The nanobody in this run covered a surface of a PqqD family protein from Knoellia that was part acidic and part hydrophobic. A short stretch around the start of a helix offered hydrogen-bonding groups and a carboxylate, with an acidic turn nearby. Beside these lay nonpolar helix side chains and a loop rich in glycine and proline.

Target sequence: MKVQRRQDQVVDWLSRDGETIVLARRSIVRLSDVGAAVFALTERPVDIEDLARGLEAEFGPPGSGSALAATTDAVTELVRHGVVRRSE

Starting nanobody: QVQLVESGGALVQPGGSLRLSCAASGFSISNSRLRWYRQAPGKEREWVAGMSSYGDWLSYEDSVKGRFTISRDDARNTVYLQMNSLKPEDTAVYYCNVKNDDEYWGQGTQVTVSS

A model of the two together, with the target as the first chain:
């Protein structure tokens, strides 16, 4: 499974103070610092396990559950907002 | 002026508990990454626990998982580390770190676990 930024929907973005505001075609989405890291790492398609390793390197191993589970939750949220997509 | 001040370090017996506090003044901890580090004598400073800016990612070094809990109280502008089941290897100076566009460090508080 791969995750990629919805480049067809993303018009622009601004990052400041660990926050990222994404201007999509008809919406504005405020990302947490975890969401912003997913956004930054998915300019090109990335395997979700590689993405999880990247997030774990930045934020440390999660206190409960796995980095993959926490990454999947963050990706699911960004998919719901139309910022990233899943693919094979 | 801007500072972080840690408190709560003490001498405790193995199996004991402590709660460390880290009070920020001159800036807000809101929207900041929060971290605790520790440094034992003769060793490099090591990361212990972290919390992402929105608290949606909590992280712990393997040797403290299940024993330590990082938390925040934005209304009191304070970061906490609850330490349970303390072991002699937890003996160190503990440092609070807060990061947004800038990075802030406290001076540290000594924790000693000894029978």
């Amino acid at each position: 499974m791969k995750v990629q930024r919805r480049q067809d929907q993303v018009v622009d973005w601004l990052s400041r103070d660990g926050e990222t505001i994404v201007l999509a075609r008809r919406s504005i989405v405020r990302l947490s610092d975890v969401g912003a890291a997913v956004f930054a790492l998915t300019e090109r398609p990335v395997d979700i396990e590689d993405l999880a390793r990247g997030l774990e390197a930045e934020f440390g191993p999660p206190g409960s559950g796995s980095a993959l589970a926490a990454t999947t939750d963050a990706v699911t949220e960004l998919v719901r907002h139309g910022v990233v997509r899943r693919s094979e | 002026q801007v500072q972080l001040v840690e408190s709560g370090g003490a001498l405790v017996q193995p199996g004991g508990s402590l709660r460390l506090s880290c009070a920020a003044s001159g800036f807000s901890i809101s929207n900041s990454r929060l971290r605790w580090y520790r440094q034992a004598p003769g060793k490099e400073r090591e990361w212990v626990a972290g919390m992402s800016s929105y608290g949606d990612w909590l992280s712990y070094e393997d040797s403290v998982k299940g024993r330590f809990t990082i938390s925040r109280d934005d209304a009191r502008n304070t970061v906490y580390l609850q330490m349970n089941s303390l072991k002699p290897e937890d003996t160190a100076v503990y440092y609070c770190n807060v990061k947004n566009d800038d990075e802030y460090w406290g001076q540290g508080t000594q924790v000693t676990v000894s029978s």

Residues are numbered sequentially along each chain, without an antibody numbering scheme. Every structure and outcome here was computed, and none was confirmed by experiment. At each step, a script mutated the binder and the variant was compared with the current lead, which was initially the starting nanobody.

## Step 1: R33K/D56S

The binder's R33, in CDR1, formed salt bridges with target D33 and E58 and rested against target F59. Its D56, in CDR2, hydrogen-bonded to target S32 and touched V34, while sitting near the like charge of D33.

Following R33K/D56S, the complex showed impaired predicted binding. The variant could not be placed reliably on the target, and with both mutations made together, neither could be singled out.

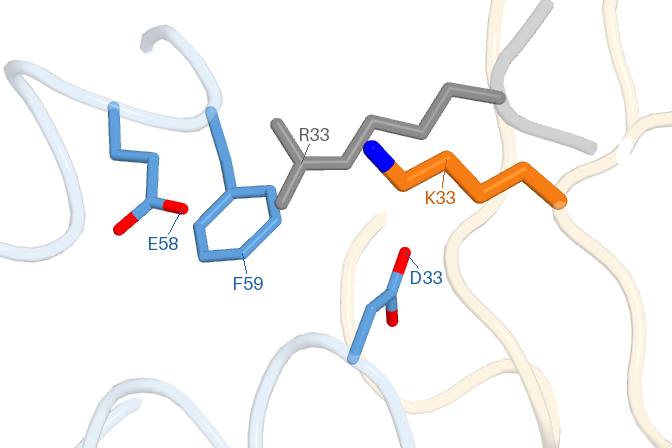
R33K beside target D33, E58 and F59, with the old side chain in gray, the new one in orange and target residues in blue. The close-ups each come from a single predicted structure, whose polar contacts are dashed; a bond that most other predictions lack is treated as absent in the text.

## Step 2: R33K/W57V

The same lysine substitution was paired with a mutation at the binder's W57. This CDR2 tryptophan nestled among target V34, L55, F59, P62, A67 and A70, and hydrogen-bonded to the backbone of G60.

All told, the R33K/W57V variant was predicted to bind more weakly, and its pose was uncertain. Valine would plausibly leave much of that hydrophobic pocket empty, although R33K may have contributed too.

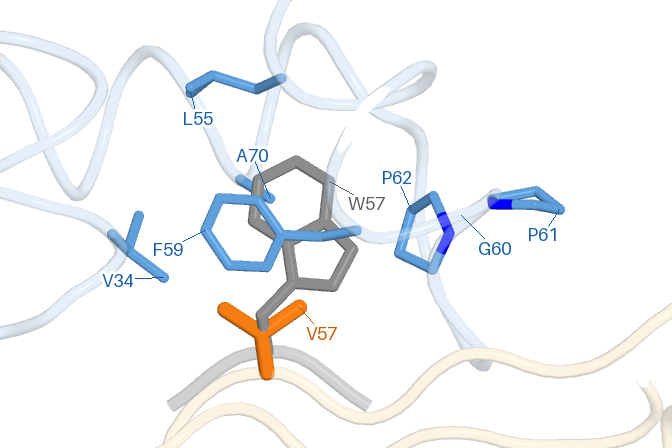
W57V overlaid on the earlier pose, near target V34, L55, F59, P62 and A70.

## Step 3: S52F

In CDR2, the binder's small S52 lay against target F59. After S52F, the binder showed a loss in computed affinity relative to the current lead.

No dependable pose emerged. Aromatic rings often pair well, but a phenyl group may simply have been too large for the space a serine had occupied.

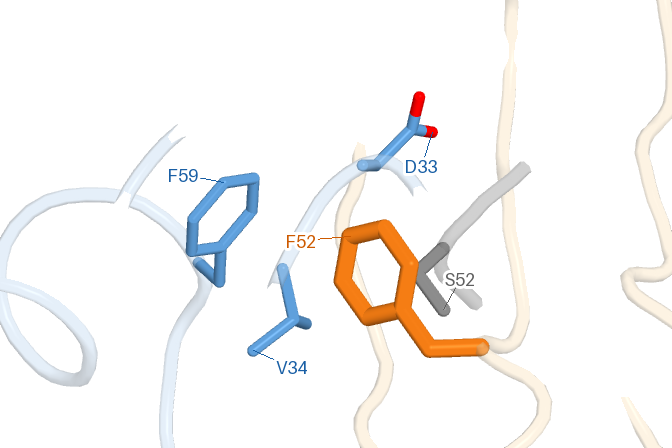
S52F with target D33, V34 and F59.

## Step 4: L58K/D101L

The binder's L58, in CDR2, made a backbone-to-backbone hydrogen bond with target G63. Its D101, in CDR3, touched target D17 and hydrogen-bonded to that residue's backbone, despite their matching charges.

Introduced into the current lead, L58K/D101L produced a loss in predicted binding. The arrangement of the complex was unclear. Any benefit from removing charge repulsion was apparently outweighed, but the effects of the two mutations could not be separated.

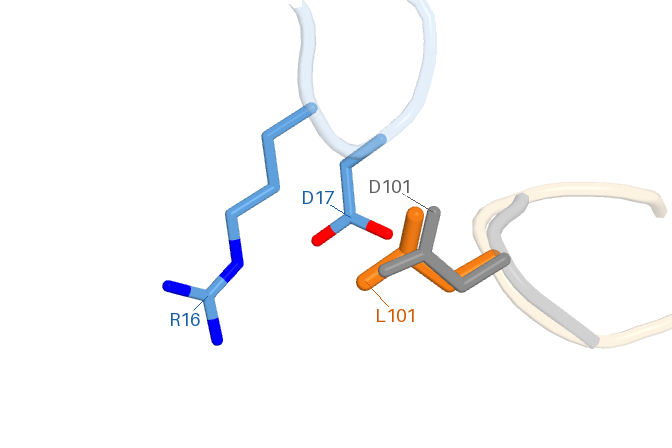
D101L superimposed on the earlier pose, beside target R16 and D17.

## Step 5: S53N

The binder's S53, in CDR2, sat against target D33 and hydrogen-bonded to it through both side chain and backbone. Following S53N, the complex showed improved predicted binding, and the variant became the current lead.

Asparagine kept the backbone bond, touched S32 as well as D33, and hydrogen-bonded to the backbones of target G18 and D33. Its longer amide probably helped by bridging two separate stretches of the target. Elsewhere, binder R35 gained a hydrogen bond to the backbone of target E58, while binder D101 stopped packing against target D17.

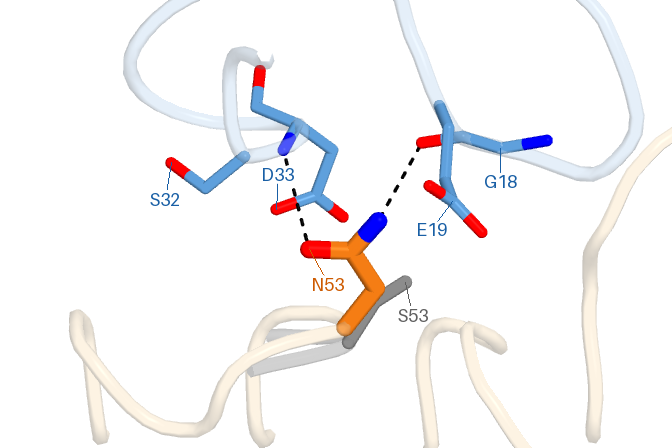
S53N among target G18, E19, S32 and D33.

## Step 6: R33S

In the new lead, binder R33 still formed salt bridges with target D33 and E58 and leaned on E58 and F59. All told, the R33S variant was predicted to bind far more strongly. It took over as the current lead, carrying N53 with it.

Serine only grazed D33 and F59, but its neighbors adjusted. Binder R35 formed a salt bridge with target E58, binder S59 hydrogen-bonded to the backbone of target P61, and binder K65 met target G63, although binder W47 lost contact with P61. A long side chain at position 33 may have kept the surfaces from settling together, which would also fit the R33K variants.

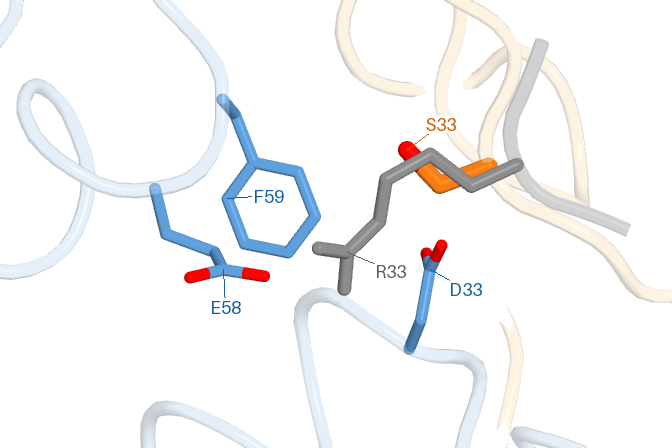
R33S facing target D33, E58 and F59.

## Step 7: W57F

The binder's W57 still occupied the pocket between target V34, L55, F59, P62, A67 and A70, with its hydrogen bond to G60. After W57F, the binder showed a large loss in expected affinity relative to the current lead.

The model gave no trustworthy pose. Phenylalanine is aromatic, but it is smaller than tryptophan and lacks the ring NH, so both packing and the hydrogen bond probably suffered.

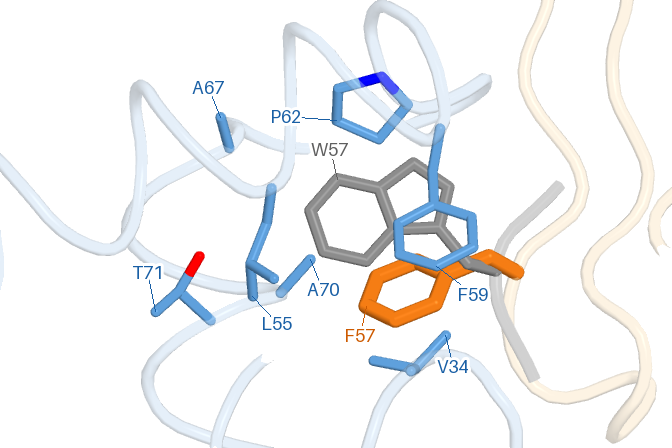
W57F laid onto the earlier pose, among target V34, L55, F59, P62, A67 and A70.

## Step 8: Y54S

The binder's Y54, in CDR2, rested on target S32. Introduced into the current lead, Y54S produced a large loss in predicted binding.

Serine barely reached S32 and D33. Binder D56 also lost its hydrogen bond to target S32 and its contact with V34, and binder S59 lost its bond to the backbone of target F59. The aromatic ring seemed to support the seating of the whole loop.

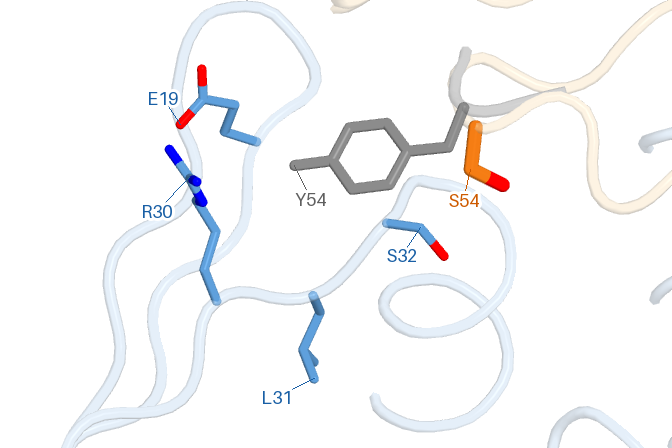
Y54S near target E19, R30, L31 and S32.

## Step 9: S52G

This mutation removed the side chain of binder S52, which touched target F59. Following S52G, the complex showed sharply impaired predicted binding.

The binder's position could not be established. Glycine may have left a gap or made CDR2 too flexible. Together with S52F, the result suggested a site that needed a side chain, but only a small one.

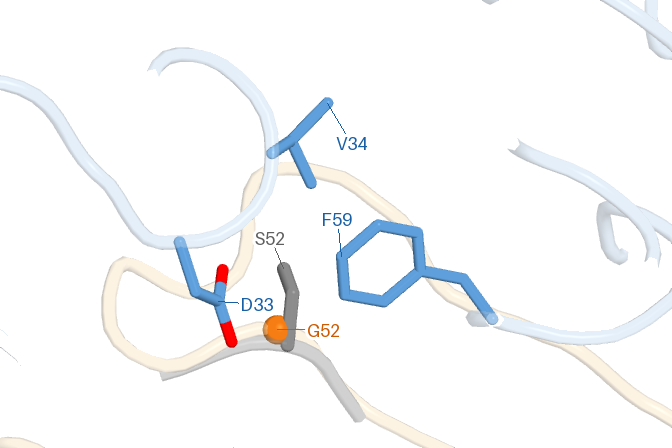
S52G next to target D33, V34 and F59.

## Step 10: W57Y

Here tyrosine replaced the binder tryptophan that filled the hydrophobic pocket and bonded to the backbone of target G60. All told, the W57Y variant was predicted to bind far more weakly.

Its pose was unresolved. Tyrosine can donate a hydrogen bond, but from a different position, and its hydroxyl may have been awkward among nonpolar residues. Like valine and phenylalanine, it probably could not match the shape of the indole.

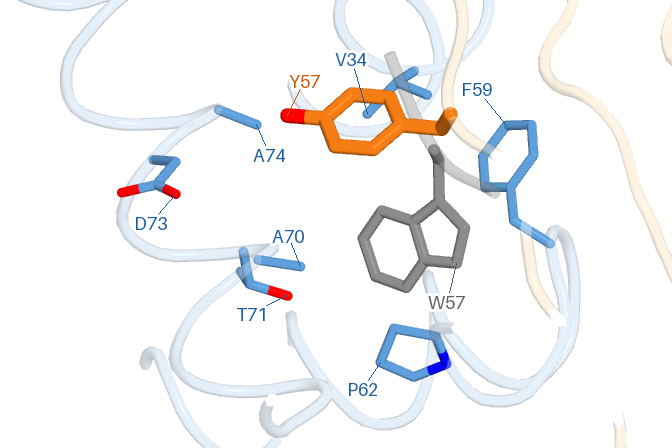
W57Y overlaid on the earlier pose, with target V34, F59, P62, A70 and T71.

## Step 11: D56F

The binder's D56 hydrogen-bonded to target S32 and touched V34, close to the negative charge of D33. After D56F, the binder showed a steep loss in computed affinity against the current lead.

There was no reliable pose to inspect. Phenylalanine removed the like charge, but it also gave up the hydrogen bond and added bulk, either of which could have been costly.

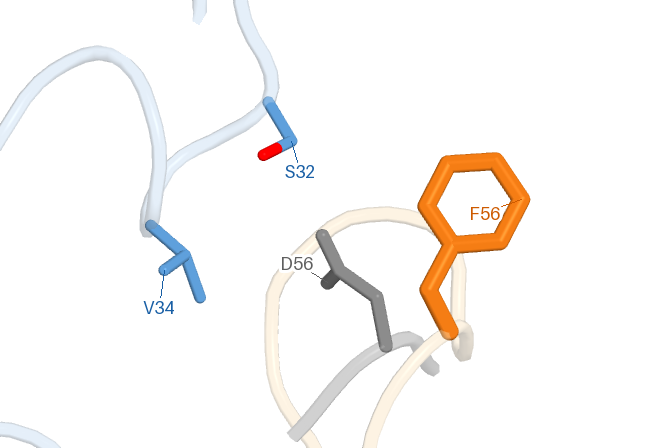
D56F superimposed on the earlier pose, by target S32 and V34.

## Step 12: N53A

The binder's N53 linked the backbones of target G18 and D33. Introduced into the current lead, N53A produced a loss in predicted binding.

Alanine still touched D33 and kept the bond made by its own backbone, but the side-chain hydrogen bonds disappeared. This supported the idea that the amide was responsible for asparagine's advantage.

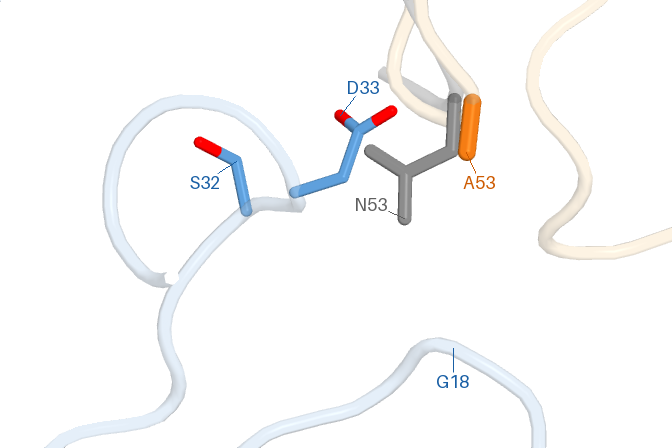
N53A with target G18, S32 and D33.

## Step 13: N53G

Glycine was next put in place of the same binder asparagine, which bridged target G18 and D33. Following N53G, the complex showed impaired predicted binding.

At this position, only the backbone bond to D33 survived. Binder S59 and K65 also lost hydrogen bonds to the backbones of target F59 and P62, respectively. As with alanine, the missing amide was the likeliest cause.

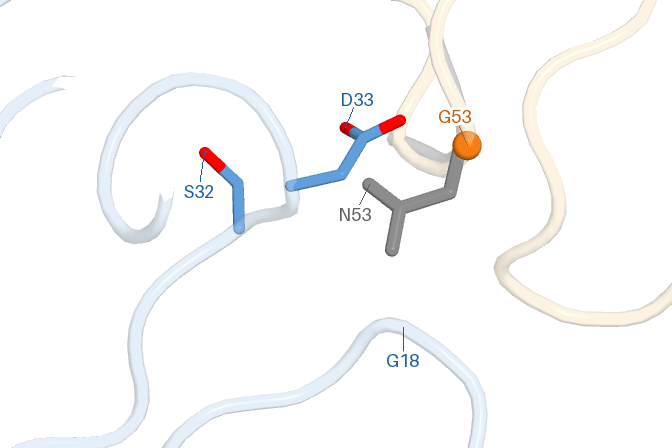
N53G alongside target G18, S32 and D33.

## Step 14: D56T

This mutation put a small, neutral, polar residue in place of binder D56, the partner of target S32 and V34. All told, the D56T variant was expected to bind much more weakly.

It could not be positioned with confidence. Serine, phenylalanine and threonine had now each appeared here in weaker-ranked designs, though serine only alongside another mutation. The carboxylate's geometry, perhaps in bonding to S32 or in shaping the loop, seemed to outweigh its proximity to target D33.

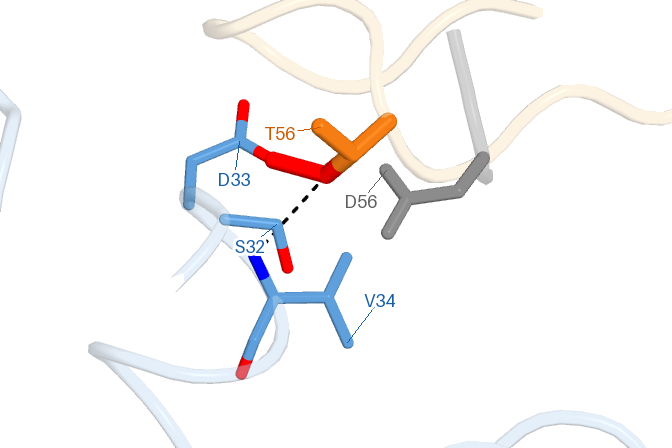
D56T near target S32, D33 and V34.

## Step 15: L58K

The binder's L58, whose backbone hydrogen-bonded to target G63, was now mutated alone. After L58K, the binder showed a large loss in predicted affinity relative to the current lead.

No clear pose was obtained. The contacts did not explain this, since lysine has the same backbone groups. Leucine may have mattered to the nanobody's own structure.

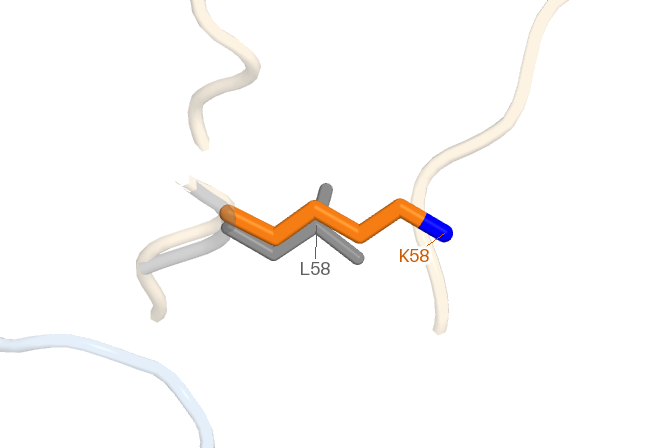
L58K, with no target residue close enough to be drawn.

## Step 16: Y54W/N100R

The binder's Y54 lay on target S32, while its N100, in CDR3, only brushed target D17 and G18. Introduced into the current lead, Y54W/N100R produced a gain in predicted binding, and both mutations were kept.

Tryptophan spread across target R30, L31 and S32, and arginine packed against D17 and G18. A broader ring and a longer, positive side chain near an acidic turn were both plausible advantages, but neither mutation was tested alone.

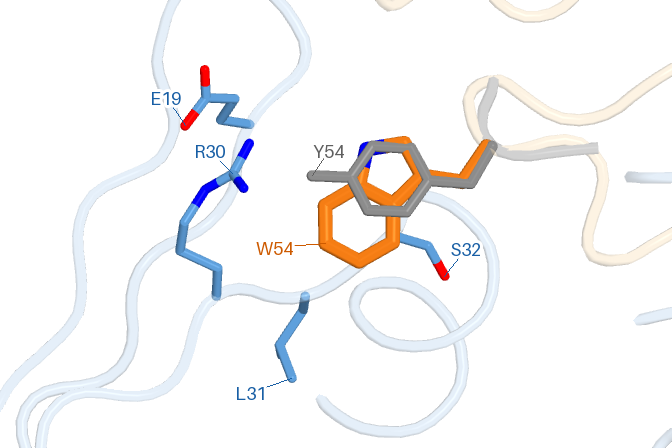
Y54W beside target E19, R30, L31 and S32.

## What the predictions favored

The best design overall carried R33S/S53N/Y54W/N100R. It had a confidently modelled interface and was predicted to bind far better than the starting nanobody.

Final nanobody: QVQLVESGGALVQPGGSLRLSCAASGFSISNSSLRWYRQAPGKEREWVAGMSNWGDWLSYEDSVKGRFTISRDDARNTVYLQMNSLKPEDTAVYYCNVKRDDEYWGQGTQVTVSS

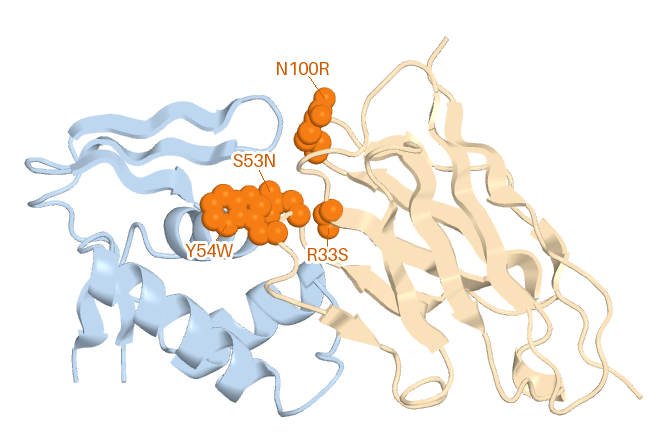
The final complex, with the target in pale blue, the binder in pale orange and side chains that differ from the start as orange spheres.

CDR2 carried most of the interface. The predictions favored tryptophan at binder position 57, filling the hydrophobic pocket and bonding to target G60. Around it, they preferred a small serine at 52, an asparagine at 53 to bridge target G18 and D33, a large aromatic at 54 over target S32, and aspartate at 56. Leucine was preferred to lysine at 58, within a stretch from binder L58 to Y60 that hydrogen-bonded along the backbone of the target's glycine- and proline-rich loop.

Outside CDR2, the favored design had a small residue at binder position 33, with binder R35 and K99 forming the salt bridges to target E58. Binder R100 and D101 covered the turn at target D17, although the arginine's own contribution remained uncertain.

The predictions argued against shrinking the binder's aromatics at 54 and 57, putting bulk or glycine at 52, or removing the amide at 53. They also cautioned against judging by charge alone: replacing D56 beside a like charge lowered predicted binding, while giving up the salt bridges of R33 raised it greatly.